A binder for this site on the bacterial large ribosomal subunit protein bL17 has to cover nonpolar side chains that lie among positively charged ones, on a mostly helical surface. Every statement here about binding comes from computed structures and outcomes, not from measurement.

Target sequence: MRHLKTGRKLNRTASHRKALFRNLAASLLSHESIKTTNPKALELRRVADRLISLAKSNTPHAIRLAFAYLRDKAVVKKLFTDIGGRYAGVNGGYTRVLKIGPRKGDAAPMAIIELTQRKDQKEREQERKQQKEKKQKKAKQEKAV

Starting binder, a 79-residue miniprotein: GVIEILAKIITKALEAIDDDDKKVKKKTIKKDIKKVKKLIKKSGGKKKVKKVLKKLKKALKDPKNKNAIIDVLIDVILP

Modelled complex:
Amino acid sequence: MRHLKTGRKLNRTASHRKALFRNLAASLLSHESIKTTNPKALELRRVADRLISLAKSNTPHAIRLAFAYLRDKAVVKKLFTDIGGRYAGVNGGYTRVLKIGPRKGDAAPMAIIELTQRKDQKEREQERKQQKEKKQKKAKQEKAV
Amino acid sequence: GVIEILAKIITKALEAIDDDDKKVKKKTIKKDIKKVKKLIKKSGGKKKVKKVLKKLKKALKDPKNKNAIIDVLIDVILP
């Protein structure tokens, strides 16, 4: 059994790792906040920073490099037409990692990785303010009757 | 080919928008669109190229809509 661990581990791990981070990057860019393990979140931060840096330029070269990694045209479109513009004035720090403790079952250390500038957060806050204003107006009208 | 020329023209249009020189942007974009129209007539007008130009003309009507122009660029250069 002297050699099975070394050879088997290296070949399968490298192939699966590449596919894993491609999928994680696509998920992060699509959902803008995802849960994963701490080690994956830290590595995904590096991948996301490179991809977002590419998206700050609108050149065919940058678009082709991002597509070569992501291999998903829809994700590349969101990256270049939406996400990249959010960071035009910012150099670095495009994501944050929030440690949330161990997962049940295997106790894996978990984290949330998210874009620092997310569209949904601003929209959710605006909807809450509008709903509070509508409830206050409705309650005021009911008292006046 | 035609795809490479389209990509260069769209990239120049995006750079002109970023430069914020309104007068130079319009003149450059109009000249580049005329070049692409001539190339399509010479090439016999492939279906993909005609669709791309229709999208590009629509996006250029509102030059503040930079993201629509970037979307067209992605359609041109990616499969």
């Amino acid at each position: 059994m002297r050699h099975l661990k070394t050879g088997r581990k290296l070949n399968r791990t490298a192939s699966h790792r590449k596919a894993l981070f491609r999928n994680l990057a696509a998920s992060l860019l699509s959902h803008e906040s995802i849960k994963t393990t701490n080690p994956k979140a830290l590595e995904l931060r590096r991948v996301a920073d490179r991809l977002i840096s590419l998206a700050k330029s609108n050149t065919p070269h940058a678009i082709r490099l991002a597509f070569a990694y992501l291999r998903d045209k829809a994700v590349v479109k969101k990256l270049f037409t939406d996400i990249g513009g959010r960071y035009a004035g910012v150099n670095g720090g495009y994501t944050r990692v929030l440690k949330i403790g161990p997962r049940k079952g295997d106790a894996a250390p978990m984290a949330i990785i998210e874009l620092t500038q997310r569209k949904d957060q601003k929209e959710r806050e605006q909807e809450r303010k509008q709903q509070k204003e509508k409830k206050q107006k409705k309650a005021k009208q009911e008292k006046a009757v | 080919g035609v795809i490479e020329i389209l990509a260069k023209i769209i990239t120049k249009a995006l750079e002109a928008i970023d430069d914020d020189d309104k007068k130079v942007k319009k003149k450059t974009i109009k000249k580049d669109i005329k070049k692409v129209k001539k190339l399509i007539k010479k090439s016999g007008g492939k279906k993909k190229v005609k669709k791309v130009l229709k999208k590009l003309k629509k996006a250029l009507k509102d030059p503040k809509n930079k993201n629509a122009i970037i979307d067209v660029l992605i359609d041109v250069i990616l499969p």

The binder relied on its fourth helix and short tail. Its Ile70, Leu73, Ile74, Ile77, Leu78 and Pro79 covered a patch including the target's Pro60, Ile63, Phe67, Val76 and Phe80, while its Asp71 and Asp75 faced lysines. Each round edited the baseline, the best design up to that point.

## Round 1: positions 14, 32 and 67

With isoleucine in place of Leu14, tyrosine in place of Asp32 and alanine in place of Asn67, the modelled interface improved. In the binder's first helix, Ile14 settled against the target's Asn58, which leucine had only grazed. Ala67, in the fourth helix, still touched the target's Thr81 but gave up asparagine's hydrogen bond to its backbone. Position 32 stayed clear of the target. No edit can be credited alone, and all three entered the baseline.

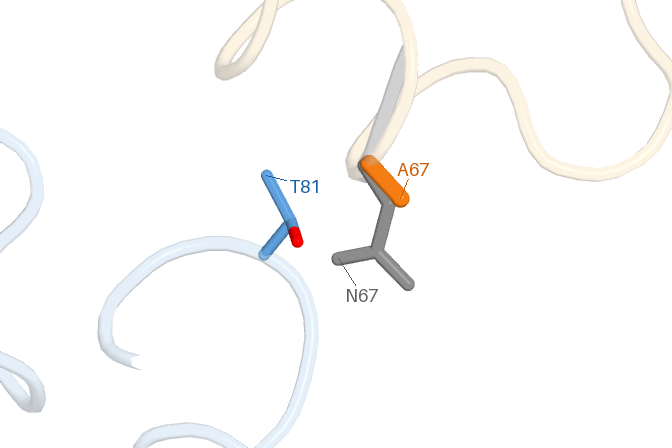
Alanine in place of Asn67 beside the target's Thr81, with the old side chain gray, the new one orange and target residues blue. Throughout, dashed lines are the polar contacts of just the one model drawn; the description keeps to bonds found in a majority of the models.

## Round 2: positions 14 and 67

Arginine in place of Ile14 and leucine in place of Ala67 were expected to hurt binding. They still met the target's Asn58 and Thr81, respectively, but the binder's Leu78 lost the target's Arg64. The longer side chains found no new partners, and arginine may be unwelcome near so basic a surface.

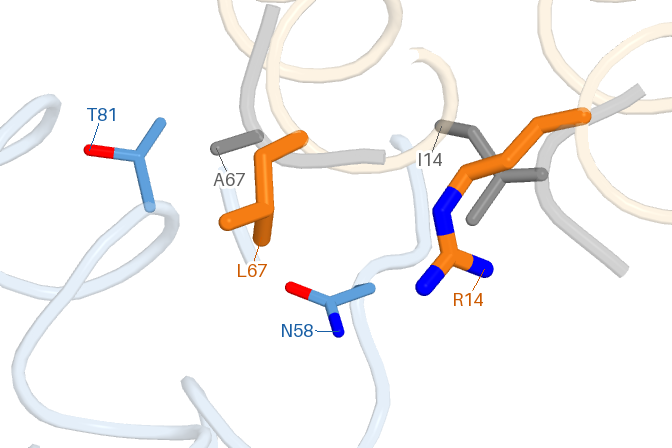
Arginine in place of Ile14 and leucine in place of Ala67, with the target's Asn58 and Thr81.

## Round 3: positions 67, 74 and 77

Given glutamine in place of Ala67, arginine in place of Ile74 and glycine in place of Ile77, the modelled interface deteriorated severely. The binder could not be placed reliably. Ile74 had lain among the target's Ile63, Lys73, Val76 and Lys77, and Ile77 against its Pro60, Ile63 and Arg64. Arginine probably brought repulsion, while glycine removed nonpolar surface and tends to weaken helices.

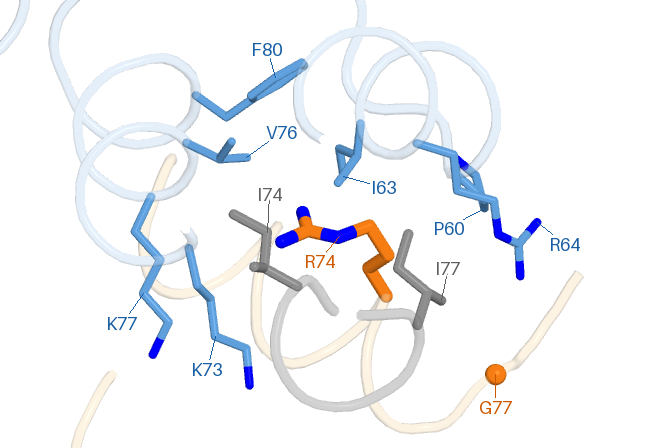
Arginine in place of Ile74 and glycine in place of Ile77, overlaid on the baseline pose by target residues including Pro60, Ile63 and Val76.

## Round 4: positions 7, 70 and 73

Tyrosine in place of Ala7, phenylalanine in place of Ile70 and isoleucine in place of Leu73 were expected to hurt greatly. Tyr7 hydrogen-bonded to the backbone of the target's Asn58, and Phe70 traded that residue for the target's Ile63 and Lys77, which Ile73 did little to complement, only skimming Ile63. The binder moved, separating its Thr11, Ile14 and Ile74 from the target's Pro60, Asn58 and Ile63, respectively. The rings may have been too bulky for the original fit.

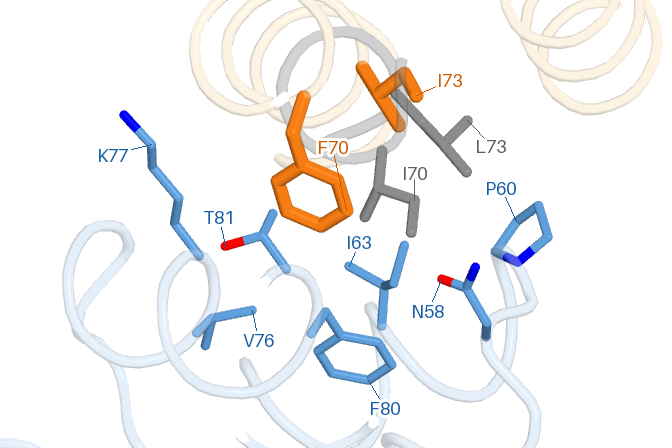
Phenylalanine in place of Ile70 and isoleucine in place of Leu73, near the target's Asn58, Ile63, Phe80 and Thr81.

## Round 5: positions 4 and 67

The modelled interface deteriorated with alanine in place of Glu4 and threonine in place of Ala67. Position 4, in the first helix, remained off the target, and Thr67 touched the target's Thr81 as alanine had. The contacts offer no explanation, though threonine generally suits helices less well.

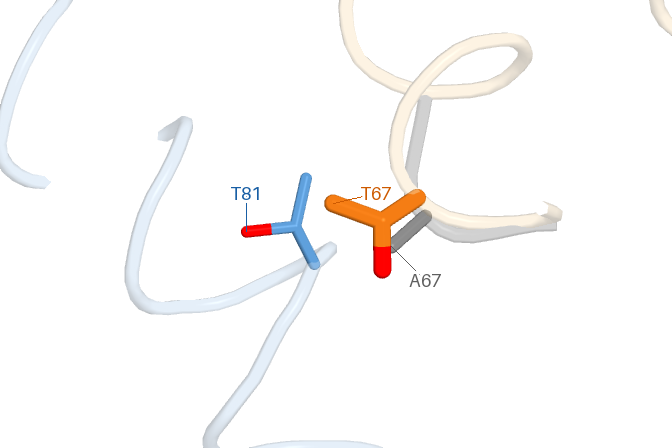
Threonine in place of Ala67, beside the target's Thr81.

## Round 6: positions 4 and 67

Arginine in place of Glu4, paired with leucine in place of Ala67, was expected to hurt. Arg4 found no partner and Leu67 stayed on the target's Thr81, while the binder's Ile74 and Leu78 lost the target's Val76 and Arg64, respectively. Both Leu67 variants lost that Arg64 contact, hinting that leucine nudged the helix.

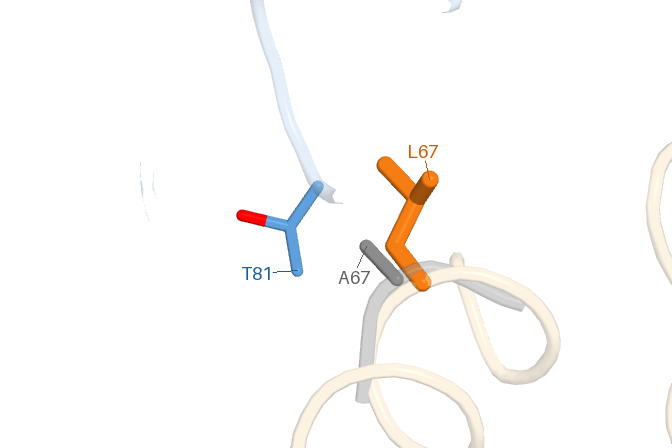
Leucine in place of Ala67, next to the target's Thr81.

## Round 7: positions 70 and 75

With glutamine in place of Ile70 and tyrosine in place of Asp75, the modelled interface deteriorated sharply. Gln70 gained a hydrogen bond to the target's Asn58 but left its Phe80. Tyr75 made no lasting contact, forfeiting salt bridges to the target's Lys73 and Lys77, and the binder's Ile74 and Leu78 also lost partners. The new bond apparently could not repay the lost charge pairing and nonpolar cover.

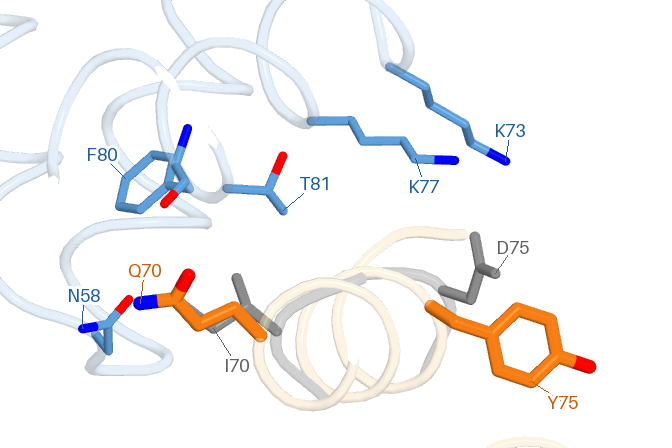
Glutamine in place of Ile70 and tyrosine in place of Asp75, with the target's Asn58, Lys73, Lys77 and Phe80.

## Round 8: positions 74, 75 and 78

Valine in place of Ile74, glutamate in place of Asp75 and phenylalanine in place of Leu78 were expected to hurt badly. The shorter Val74 missed the target's Val76, while Glu75 preserved the salt bridges. Phe78 kept the target's Ile63, Arg64 and Phe67, but now met its Lys73 through a backbone hydrogen bond. The binder's Pro79 left the target's Phe67, perhaps displaced by the new ring. These modest differences hardly explain so large a decline.

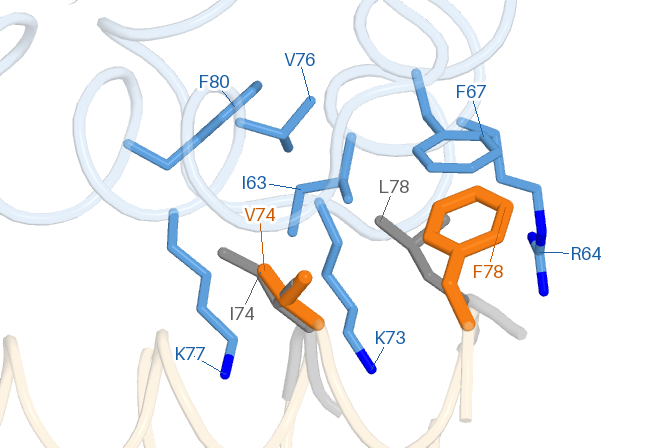
Phenylalanine in place of Leu78 and valine in place of Ile74, by the target's Ile63, Phe67, Lys73 and Val76.

## Round 9: positions 74, 77 and 79

Valine in place of Ile74, valine in place of Ile77 and alanine in place of Pro79 left the modelled interface about as good as before. Val77 retained isoleucine's partners, and Val74 held the target's Ile63 and Lys77 but not its Lys73 or Val76. Ala79 lost proline's contacts, and the binder's Leu78 left the target's Arg64 and Lys73. This trimming was tolerated, suggesting that Val74 alone did not cause round 8's decline. The baseline was kept.

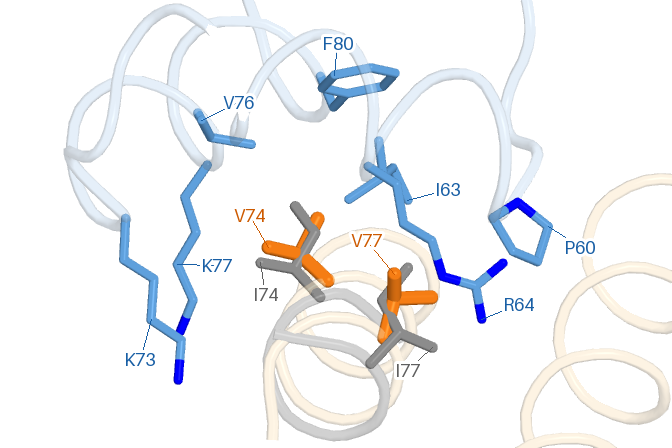
Valine in place of both Ile74 and Ile77, with target residues including Pro60, Ile63, Val76 and Lys77.

## Round 10: positions 4 and 67

Leucine in place of Glu4 and isoleucine in place of Ala67 made the modelled interface deteriorate markedly. Leu4 stayed away from the target, Ile67 still touched the target's Thr81, and the binder's Ile74 lost the target's Val76. That leaves the size of the decline unexplained. Every Glu4 replacement accompanied an edit at 67, so their effects cannot be separated.

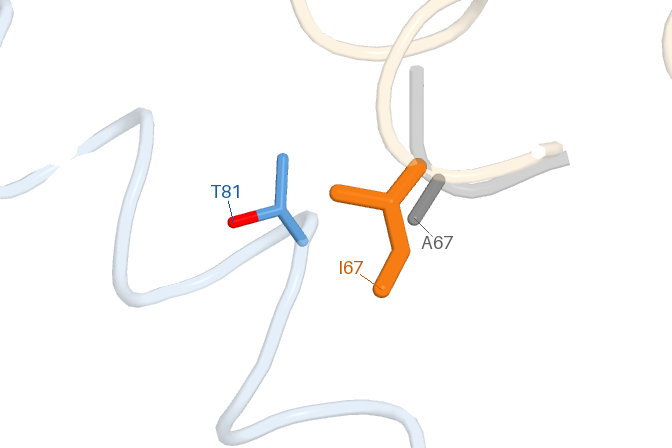
Isoleucine in place of Ala67 by the target's Thr81, with the old binder overlaid on the new pose.

## Round 11: positions 7, 75 and 78

The combination of leucine in place of Ala7, asparagine in place of Asp75 and valine in place of Leu78 was expected to hurt. Leu7 rested on the target's Pro60, but the binder's Thr11 left it. Asn75 replaced the lysine salt bridges with presumably weaker hydrogen bonds. Val78 fell short of the target's Ile63 and Arg64, and the binder's Pro79 slipped off the target's Phe67.

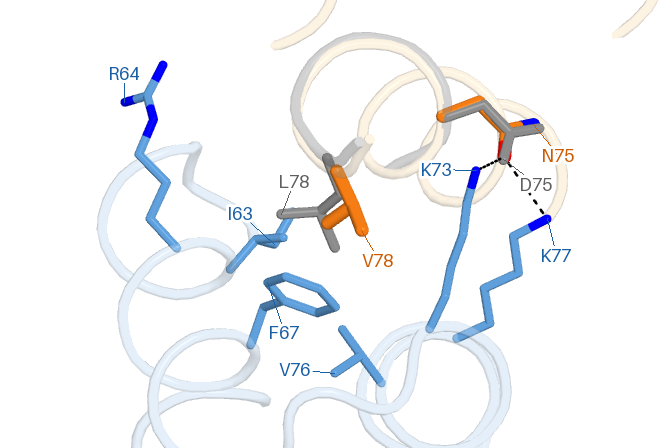
Valine in place of Leu78 and asparagine in place of Asp75, near the target's Ile63, Phe67, Lys73 and Lys77.

## Round 12: positions 70 and 79

The modelled interface deteriorated with leucine in place of Ile70 and phenylalanine in place of Pro79. Leu70 kept the same partners, but Phe79 lost proline's contact with the target's Phe67 and its backbone hydrogen bond to the target's Lys73. The binder's Ile74 and Leu78 also shed contacts. Since round 9 tolerated similar losses, side-chain shape may have mattered more.

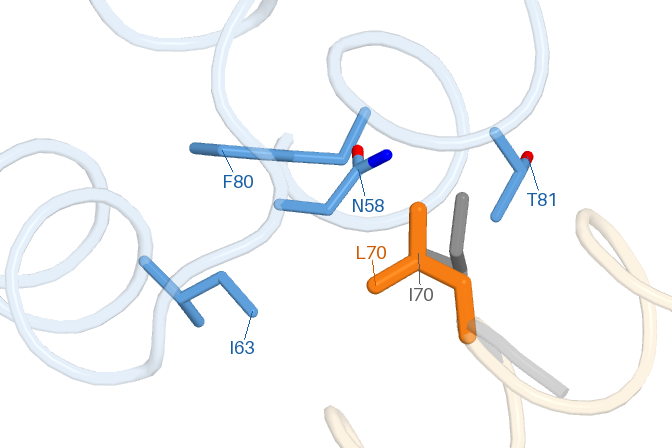
Leucine in place of Ile70, among the target's Asn58, Ile63, Phe80 and Thr81.

## Round 13: positions 7, 73 and 78

Leucine in place of Ala7, serine in place of Leu73 and glutamine in place of Leu78 were expected to hurt severely. No dependable binding arrangement emerged. Both original leucines had covered the target's Ile63, and Leu78 its Phe67 too, so polar replacements probably left that patch poorly matched. Leu7 had been compatible with a defined pose in round 11.

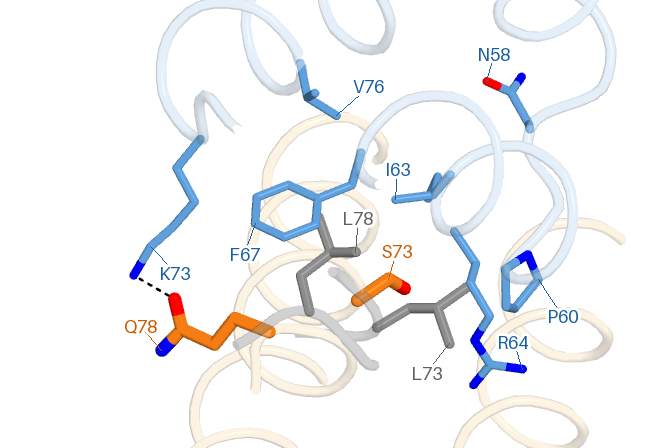
Glutamine in place of Leu78 and serine in place of Leu73, overlaid on the baseline pose near the target's Ile63 and Phe67.

## Round 14: positions 40 and 41

Glycine in place of Ile40 and arginine in place of Lys41 were expected to help. These second-helix positions had no persistent target contact before or after, so direct interactions do not explain the gain. An effect on the binder's own fold is possible. Both edits joined the baseline.

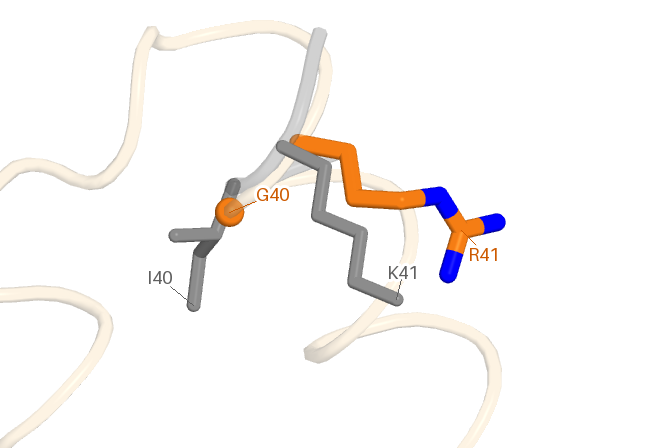
Glycine in place of Ile40 and arginine in place of Lys41, with the old binder overlaid on the new pose and no target residue close enough to draw.

## Round 15: positions 67 and 73

With serine in place of Ala67 and methionine in place of Leu73, the modelled interface deteriorated. Ser67 exchanged alanine's nonpolar contact with the target's Thr81 for a hydrogen bond to its backbone. Met73 met the target's Pro60 and Ile63, as leucine did in this baseline. Serine's lower helix preference or methionine's flexibility could be responsible.

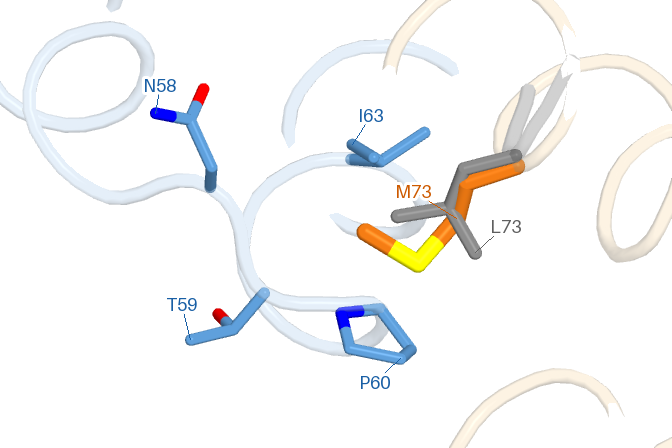
Methionine in place of Leu73, with the target's Asn58, Thr59, Pro60 and Ile63.

## Round 16: positions 25, 29 and 79

Arginine in place of Lys25, leucine in place of Ile29 and alanine in place of Pro79 were expected to hurt. The first two, in the second helix, remained off the target. Ala79 gave up the target's Phe67, and the binder's Ile74 lost the target's Lys73. Because round 9 tolerated Ala79, the blame is uncertain.

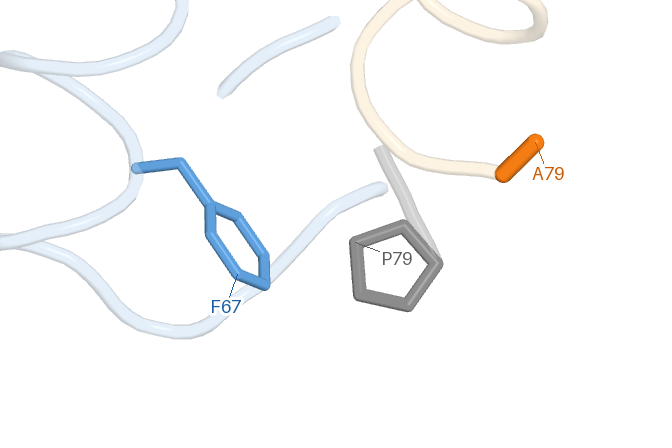
Alanine in place of Pro79, with the target's Phe67.

## What the target wants

The best design came from round 14 and carried Ile14, Tyr32, Gly40, Arg41 and Ala67. Its modelled interface was confidently placed and greatly improved over the start.

Final sequence: GVIEILAKIITKAIEAIDDDDKKVKKKTIKKYIKKVKKLGRKSGGKKKVKKVLKKLKKALKDPKNKAAIIDVLIDVILP

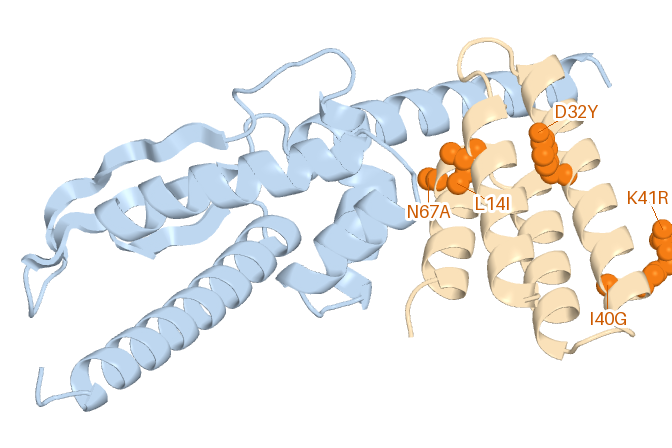
The whole final complex, with the target pale blue, the binder pale orange and side chains that differ from the start as orange spheres.

The predictions favor aliphatic side chains along the binder's fourth helix and tail: Ile70 against the target's Phe80, Leu73 and Ile77 over its Pro60 and Ile63, Ile74 between its Ile63 and Val76, and Leu78 and Pro79 against its Phe67. Valine was tolerated at binder positions 74 and 77. Acidic residues at binder positions 71 and 75 pair with the target's Lys77, and the latter also with its Lys73. At the edge, the favored design set alanine against the target's Thr81, isoleucine against its Asn58 and threonine against its Pro60.

The predictions argue against polar or aromatic replacements in the aliphatic patch, losing the charge at binder position 75, and enlarging the binder's Ala7 or Ala67. New hydrogen bonds did not rescue such variants. Since edits always came in groups, each single-position preference remains an inference.